Changes to a minibinder against a gammaproteobacterial adhesin

The site on this adhesin posed a problem of mixed chemistry: a helix displayed leucine, phenylalanine and isoleucine among charged side chains, so a binder had to cover a greasy patch while accommodating the acids and bases around it. The starting 79-residue minibinder had a long acidic loop and two helices. All structures and effects on binding were computed, and none was measured.

Target: MPPDYRGQVSYKDGVEVPHGTKGSVRPDFCNGTTCSIEVKNYDIGKYADNLINNISKQAIERQKHLPNGMQQQVRIDVRGQHLSALQEFKIIRGIVQKSNGIIKREHIRFITK

Starting binder: SDDDDYDDDDENNREDNADDDDDDEKVTRAEIKDILKDAGDIILDLVKEAAESGSEELIEIIERHIRMYIEILKELMKA

In silico complex, binder last:
């Protein structure tokens, strides 16, 4: 992560709010332009569709509470799993489509090591 | 992080495997060609964005997409 990212900041209605605020969202890391969300514990060989749907639903809901113009990045942890090129592209395409473009293709990262 | 929005009721529609174990795993040439078309369109969009912005960051992303494209093309050549 870039050094200007802050961990676990809560947001509601476009502003930073105290941790535990009802109805807030808490991305894993944010800076002034981008929030990064870590996604783990998915078997991508069996549950790629569930992964796509959950990332997309959560991104759409989260965007309602983030500051206007805040971008969302997802980092998908697949360490210990085989990620084929076909599977990787299907997941990227699925997330971009189902998030209605809220998550852009350049903001989808796979963690393989 | 402690994220309690892990609602996974969609997962129940995934376990439909009582029929066979080989025919469902075939990817047709038409499906591969469709995927290649989409991948190519995405690469072209990324190249345009990189040229307009001058972003070195996009070059690395473009390289990764080109590598994915080549691997998918190899699948078509195998089929």
């Amino acid at each position: 992560m870039p050094p200007d990212y802050r961990g676990q900041v809560s947001y509601k209605d476009g502003v930073e709010v105290p941790h535990g605020t009802k109805g807030s969202v808490r991305p894993d890391f944010c800076n002034g332009t981008t929030c990064s969300i870590e996604v783990k514990n998915y078997d991508i060989g069996k549950y790629a569709d569930n992964l796509i749907n959950n990332i997309s639903k959560q991104a759409i809901e989260r965007q309602k509470h983030l500051p206007n113009g805040m971008q969302q990045q997802v980092r998908i942890d697949v360490r210990g799993q085989h990620l084929s090129a076909l599977q990787e592209f299907k997941i990227i395409r699925g997330i971009v489509q189902k998030s209605n473009g809220i998550i852009k293709r350049e903001h989808i990262r796979f963690i393989t090591k | 992080s402690d994220d309690d929005d892990y609602d996974d009721d969609d997962e129940n529609n995934r376990e439909d495997n009582a029929d066979d174990d080989d025919d469902d795993e075939k990817v047709t040439r038409a499906e591969i060609k469709d995927i290649l078309k989409d991948a190519g369109d995405i690469i072209l969009d990324l190249v345009k964005e990189a040229a307009e912005s001058g972003s070195e960051e996009l070059i690395e992303i473009i390289e990764r997409h080109i590598r994915m494209y080549i691997e998918i093309l190899k699948e078509l050549m195998k089929a």

Each mutant carried changes to the binder and was compared with the parent, the best design up to that point.

Mutant 1. p.Met68Lys replaced a second-helix methionine that lay against target Ala85, Glu88, Phe89 and Ile92. The change was predicted to weaken affinity. No reliable binding mode emerged, probably because a charge was costly to bury in this largely nonpolar patch.

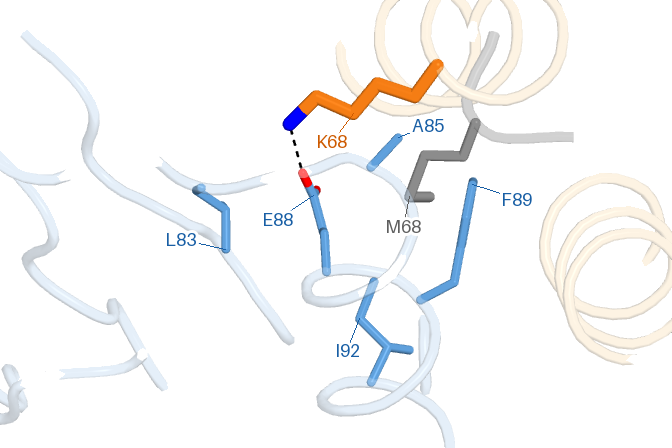
p.Met68Lys near target Ala85, Glu88, Phe89 and Ile92, with the old side chain gray, the new one orange and target residues blue. Dashes in these pictures mark polar contacts in a single prediction; the text goes by what most predictions agree on, which may be fewer bonds.

Mutant 2. p.Asp38Asn altered a first-helix salt bridge partner of target Arg93, and p.Glu71Pro a second-helix neighbor of target Ala85. Together they seemed to diminish predicted affinity. The complex could not be modelled with confidence. Losing the charge pair or disrupting the helix with proline could each have been responsible.

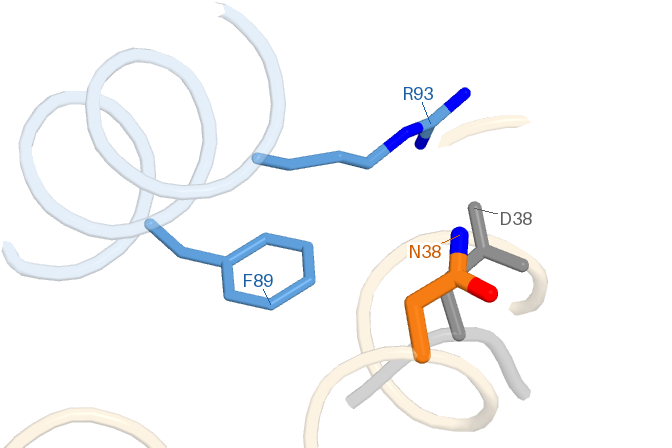
p.Asp38Asn beside target Phe89 and Arg93.

Mutant 3. p.Ile35Met changed a first-helix residue touching target Leu86, Phe89 and Lys90, while p.Glu60Arg changed a second-helix residue with no lasting contact. In the model, the pair seemed to help, and this mutant became the parent. The binder shifted, Met35 kept the same partners, and binder Arg64 gained a hydrogen bond to the backbone of target Ile108. Arg60 sat near the like charge of target Arg109, so flexible methionine packing was the more appealing explanation, though unproven.

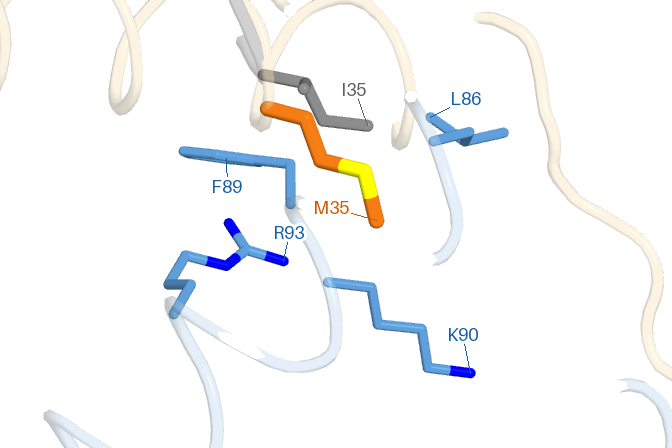
p.Ile35Met among target Leu86, Phe89, Lys90 and Arg93.

Mutant 4. p.Ala39Val and p.Ile72Leu altered residues on opposite helices that both touched target Phe89, with Ile72 also reaching target Ala85 and Leu86. Predicted binding was weakened relative to the parent. No dependable placement was found. Valine may have crowded the ring, or leucine may have fitted poorly.

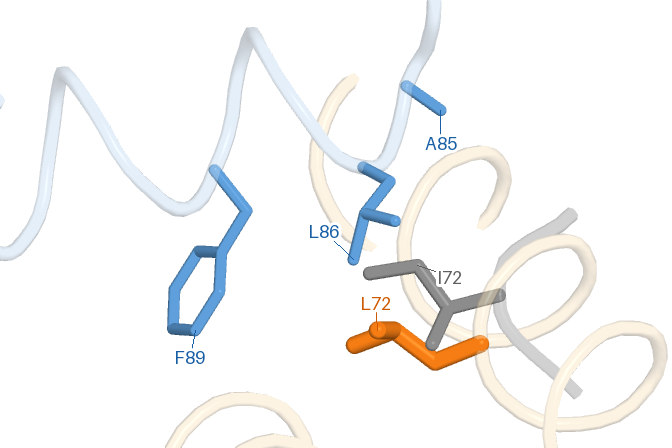
p.Ile72Leu beside target Ala85, Leu86 and Phe89.

Mutant 5. p.Ile72Met changed that same contact with target Ala85, Leu86 and Phe89 on its own. The variant was predicted to be affinity-enhancing and became the parent. In a shifted complex, Met72 lay on target Leu86 and Phe89. It gained no partners, but its unbranched chain perhaps followed their surface better.

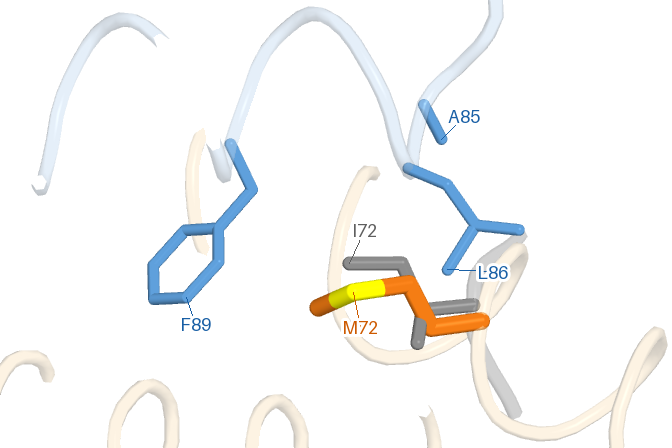
p.Ile72Met beside target Ala85, Leu86 and Phe89.

Mutant 6. p.Ser1Arg and p.Asp8His changed loop residues that had no persistent target contact. Computed affinity turned out about the same, and the parent stayed. Although the binder moved, Arg1 remained free and His8 only grazed target Ser24, apparently too little to matter.

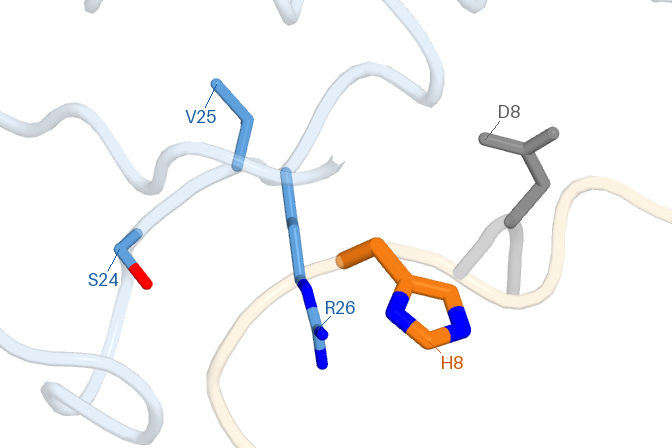
p.Asp8His near target Ser24, Val25 and Arg26, with the old binder superposed on the new pose.

Mutant 7. p.Tyr6Gln changed an unengaged loop residue, and p.His65Val a second-helix residue resting on target Phe89 and Arg105. The combination was predicted to weaken affinity. Neither new residue held a contact, and the binder shifted, separating its Ile32, Asp38 and Ile61 from target Leu86, Phe89 and Glu106, respectively. Valine was plausibly too short to stand in for histidine, although its effect was not isolated.

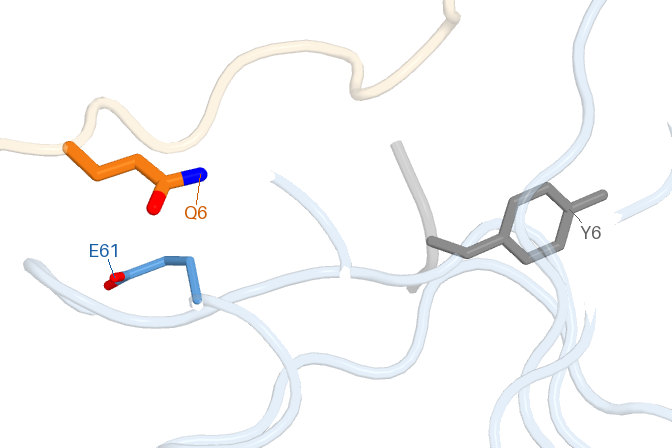
p.Tyr6Gln near target Glu61, with the old binder superposed on the new pose.

Mutant 8. p.Met35Ile restored the original residue where methionine now touched target Phe89 and Lys90. It seemed to diminish predicted affinity sharply. No credible complex remained. This single change showed that Met35 mattered in this parent, perhaps because a β-branched side chain could not adapt to the same space.

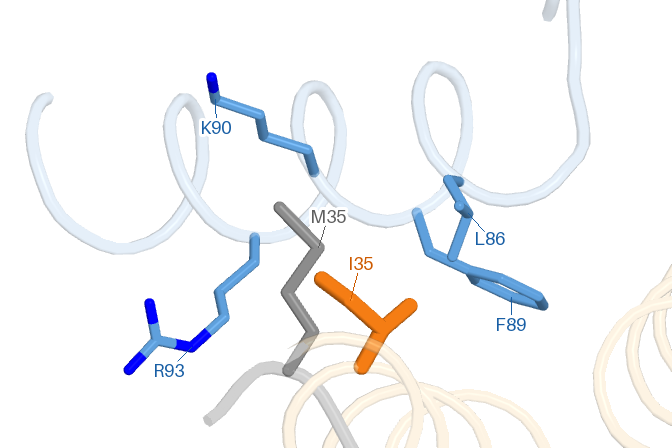
p.Met35Ile among target Leu86, Phe89, Lys90 and Arg93.

Mutant 9. p.Tyr6Asp and p.Arg14Tyr both lay in the loop, where Tyr6 had no steady partner and Arg14 touched target Asn50. In the model, they seemed to do little, and neither was kept. After a shift, Asp6 brushed target His19, while Tyr14 met target Tyr42 and Asn54 and hydrogen-bonded to Gln58. The new contacts did not explain the flat result.

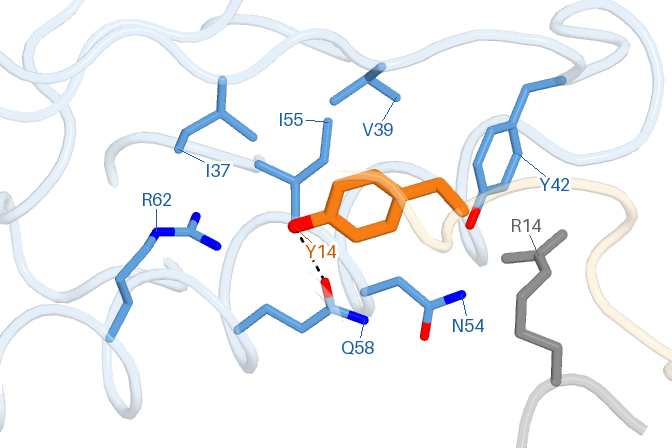
p.Arg14Tyr near target Tyr42, Asn54 and Gln58, with the old binder superposed on the new pose.

Mutant 10. p.Ala39Gly removed a methyl group from against target Phe89, and p.Leu46Asn replaced a first-helix residue that skimmed target Arg105. Predicted binding was greatly weakened relative to the parent. The binder found no reliable placement. Both changes removed nonpolar surface and favored helix less, so either could have contributed.

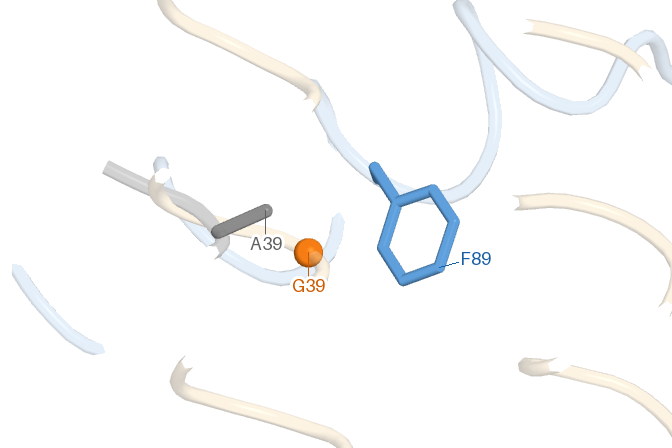
p.Ala39Gly beside target Phe89.

Mutant 11. p.Leu46Tyr and p.Ile61Tyr put rings where Leu46 had skimmed target Arg105 and second-helix Ile61 had rested on target Glu106. The variant was predicted to be affinity-lowering. Tyr46 only brushed those target residues, while Tyr61 lay on Glu106 and hydrogen-bonded to its backbone. Binder Ile32, Asp38 and Met68 lost contact with target Leu86, Arg93 and Ile92, respectively, suggesting that the added bulk displaced the helices.

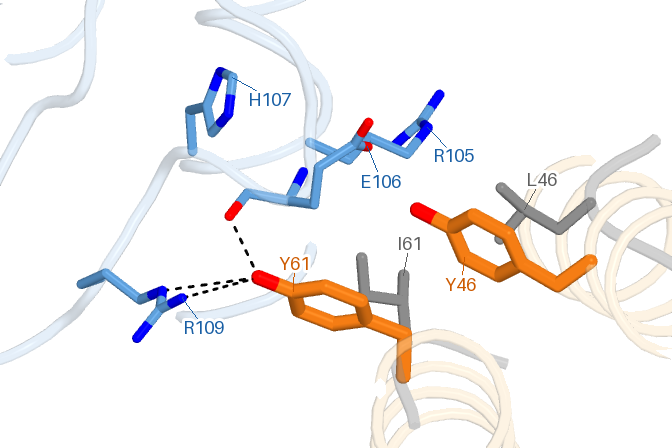
p.Ile61Tyr and p.Leu46Tyr near target Arg105, Glu106, His107 and Arg109.

Mutant 12. p.Glu71Arg reversed the charge of a residue lying on target Ala85. Computed affinity turned out lower. Arg71 kept that contact and formed a salt bridge with target Glu88, but binder Arg64 lost its own bridge to Glu88 and approached target Arg109. In the shifted complex, binder His65 also left target Phe89. Trading bridges and adding repulsion apparently outweighed new contacts from binder Glu49 to target Arg105 and binder Met72 to target Ala85.

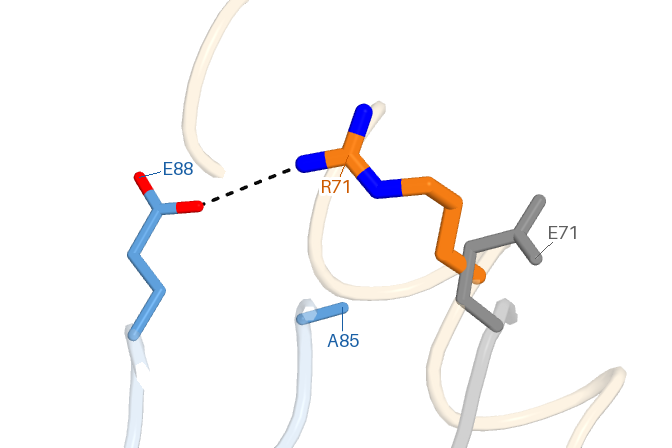
p.Glu71Arg beside target Ala85 and Glu88.

Mutant 13. p.Ile32Val shortened a first-helix contact with target Leu86, and p.Met72Tyr replaced the methionine on target Leu86 and Phe89. Together they were predicted to weaken affinity greatly. No trustworthy binding mode emerged. A rigid ring may have overfilled the space, with valine possibly covering less of target Leu86.

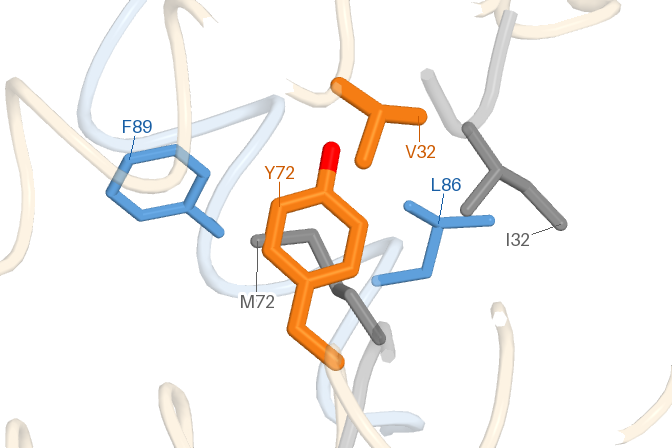
p.Met72Tyr and p.Ile32Val beside target Leu86 and Phe89.

Mutant 14. p.Ile32Leu and p.Met72Leu revisited those contacts with target Leu86 and Phe89. They seemed to diminish predicted affinity. Leu72 retained both partners, but Leu32 hardly reached target Leu86, and the shift took binder Asp38 off target Phe89. Shape evidently mattered as well as hydrophobicity, though the two changes could not be separated.

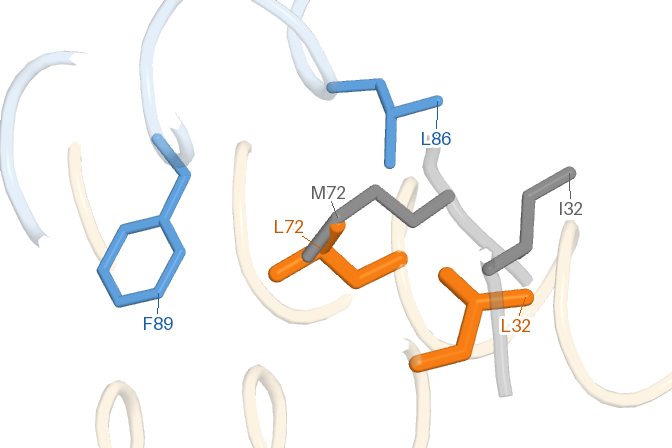
p.Met72Leu and p.Ile32Leu beside target Leu86 and Phe89.

Mutant 15. p.Glu11Phe and p.Glu25Arg replaced loop acids that lacked stable target contacts. In the model, they seemed to make little difference, and the parent stayed. With the binder repositioned, Phe11 met target Ile37 and Gln58, Arg25 stayed free, and binder Arg14 hydrogen-bonded to the backbone of target Asn41. The cost of ordering a loop may have offset these gains.

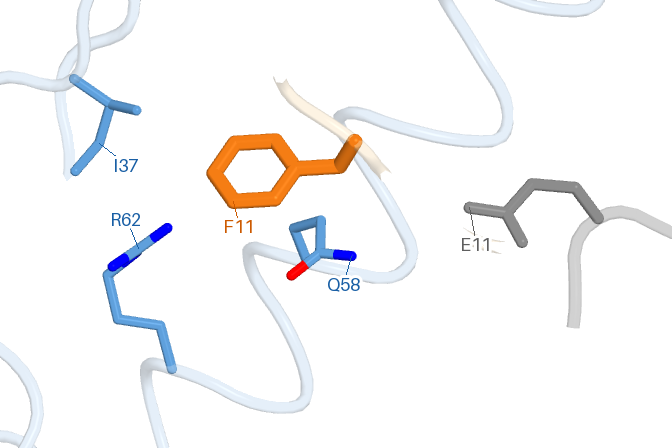
p.Glu11Phe near target Ile37, Gln58 and Arg62, with the old binder superposed on the new pose.

Mutant 16. p.Asp3Glu lengthened a loop acid that grazed target Arg26. Predicted binding was essentially unchanged, and the change was not kept. The binder shifted and Glu3 held no contact, suggesting that the original touch contributed little.

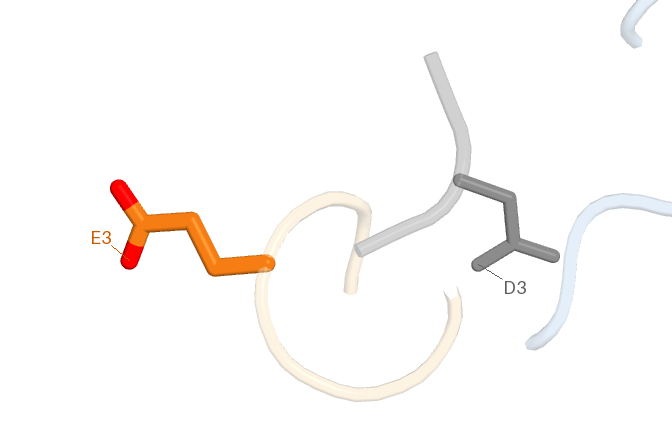
p.Asp3Glu, with the old binder superposed on the new pose and no target residue near enough to draw.

Mutant 17. p.Arg64Tyr replaced a second-helix salt bridge partner of target Glu88, and p.Leu73Ser changed a residue on that helix with no steady target contact. The variant was predicted to be strongly affinity-enhancing and became the parent. Tyr64 hydrogen-bonded to target Glu88 and packed against it and Ile92. As the binder shifted, its Leu46 and Leu58 met target Glu106 and its Glu49 paired with target Arg105, while its His65 left target Phe89. Tyrosine plausibly served both the acid and the greasy patch, but a contribution from Ser73 could not be excluded.

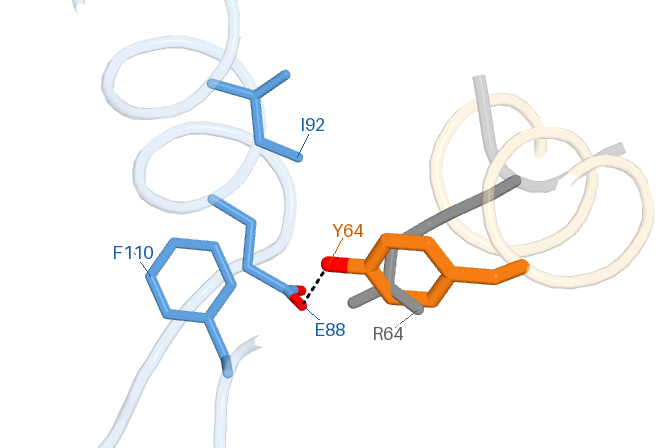
p.Arg64Tyr beside target Glu88, Ile92 and Phe110.

The best design was mutant 17, carrying p.Ile35Met, p.Glu60Arg, p.Arg64Tyr, p.Ile72Met and p.Leu73Ser. Its interface was modelled with confidence, and its predicted binding was far better than that of the starting binder.

Final binder: SDDDDYDDDDENNREDNADDDDDDEKVTRAEIKDMLKDAGDIILDLVKEAAESGSEELIRIIEYHIRMYIEMSKELMKA

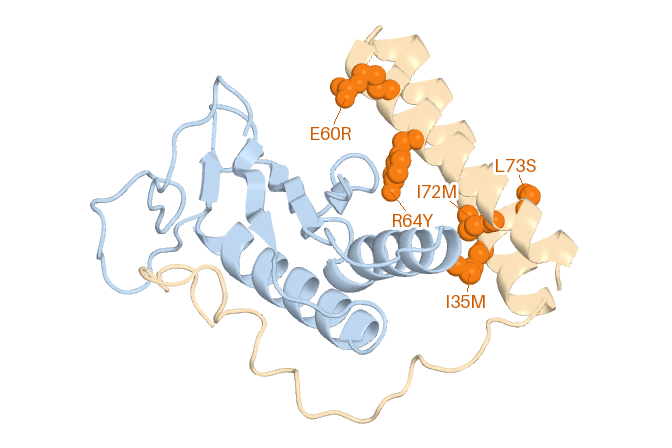
The final complex, with the target pale blue, the binder pale orange and side chains that differ from the start as orange spheres.

The predictions favored close nonpolar packing around target Leu86, Phe89 and Ile92. The best-supported choices were flexible methionines at binder positions 35, 68 and 72. Paired changes also pointed, less certainly, to keeping binder Ile32, a small Ala39, His65 and aliphatic residues at 46 and 61. At the rim, the favored design offered Tyr64 to target Glu88 and Ile92, Asp34 and Asp38 to target Arg93, Glu49 to target Arg105, and Glu57 to target Arg109.

The predictions disfavored lysine at binder position 68, isoleucine at 35 and arginine at 71. They also disfavored combinations that put rings at 46, 61 or 72, or glycine or proline within the helices. Extra loop contacts brought no clear predicted gain, and new polar bonds did not pay when helix packing was lost with them.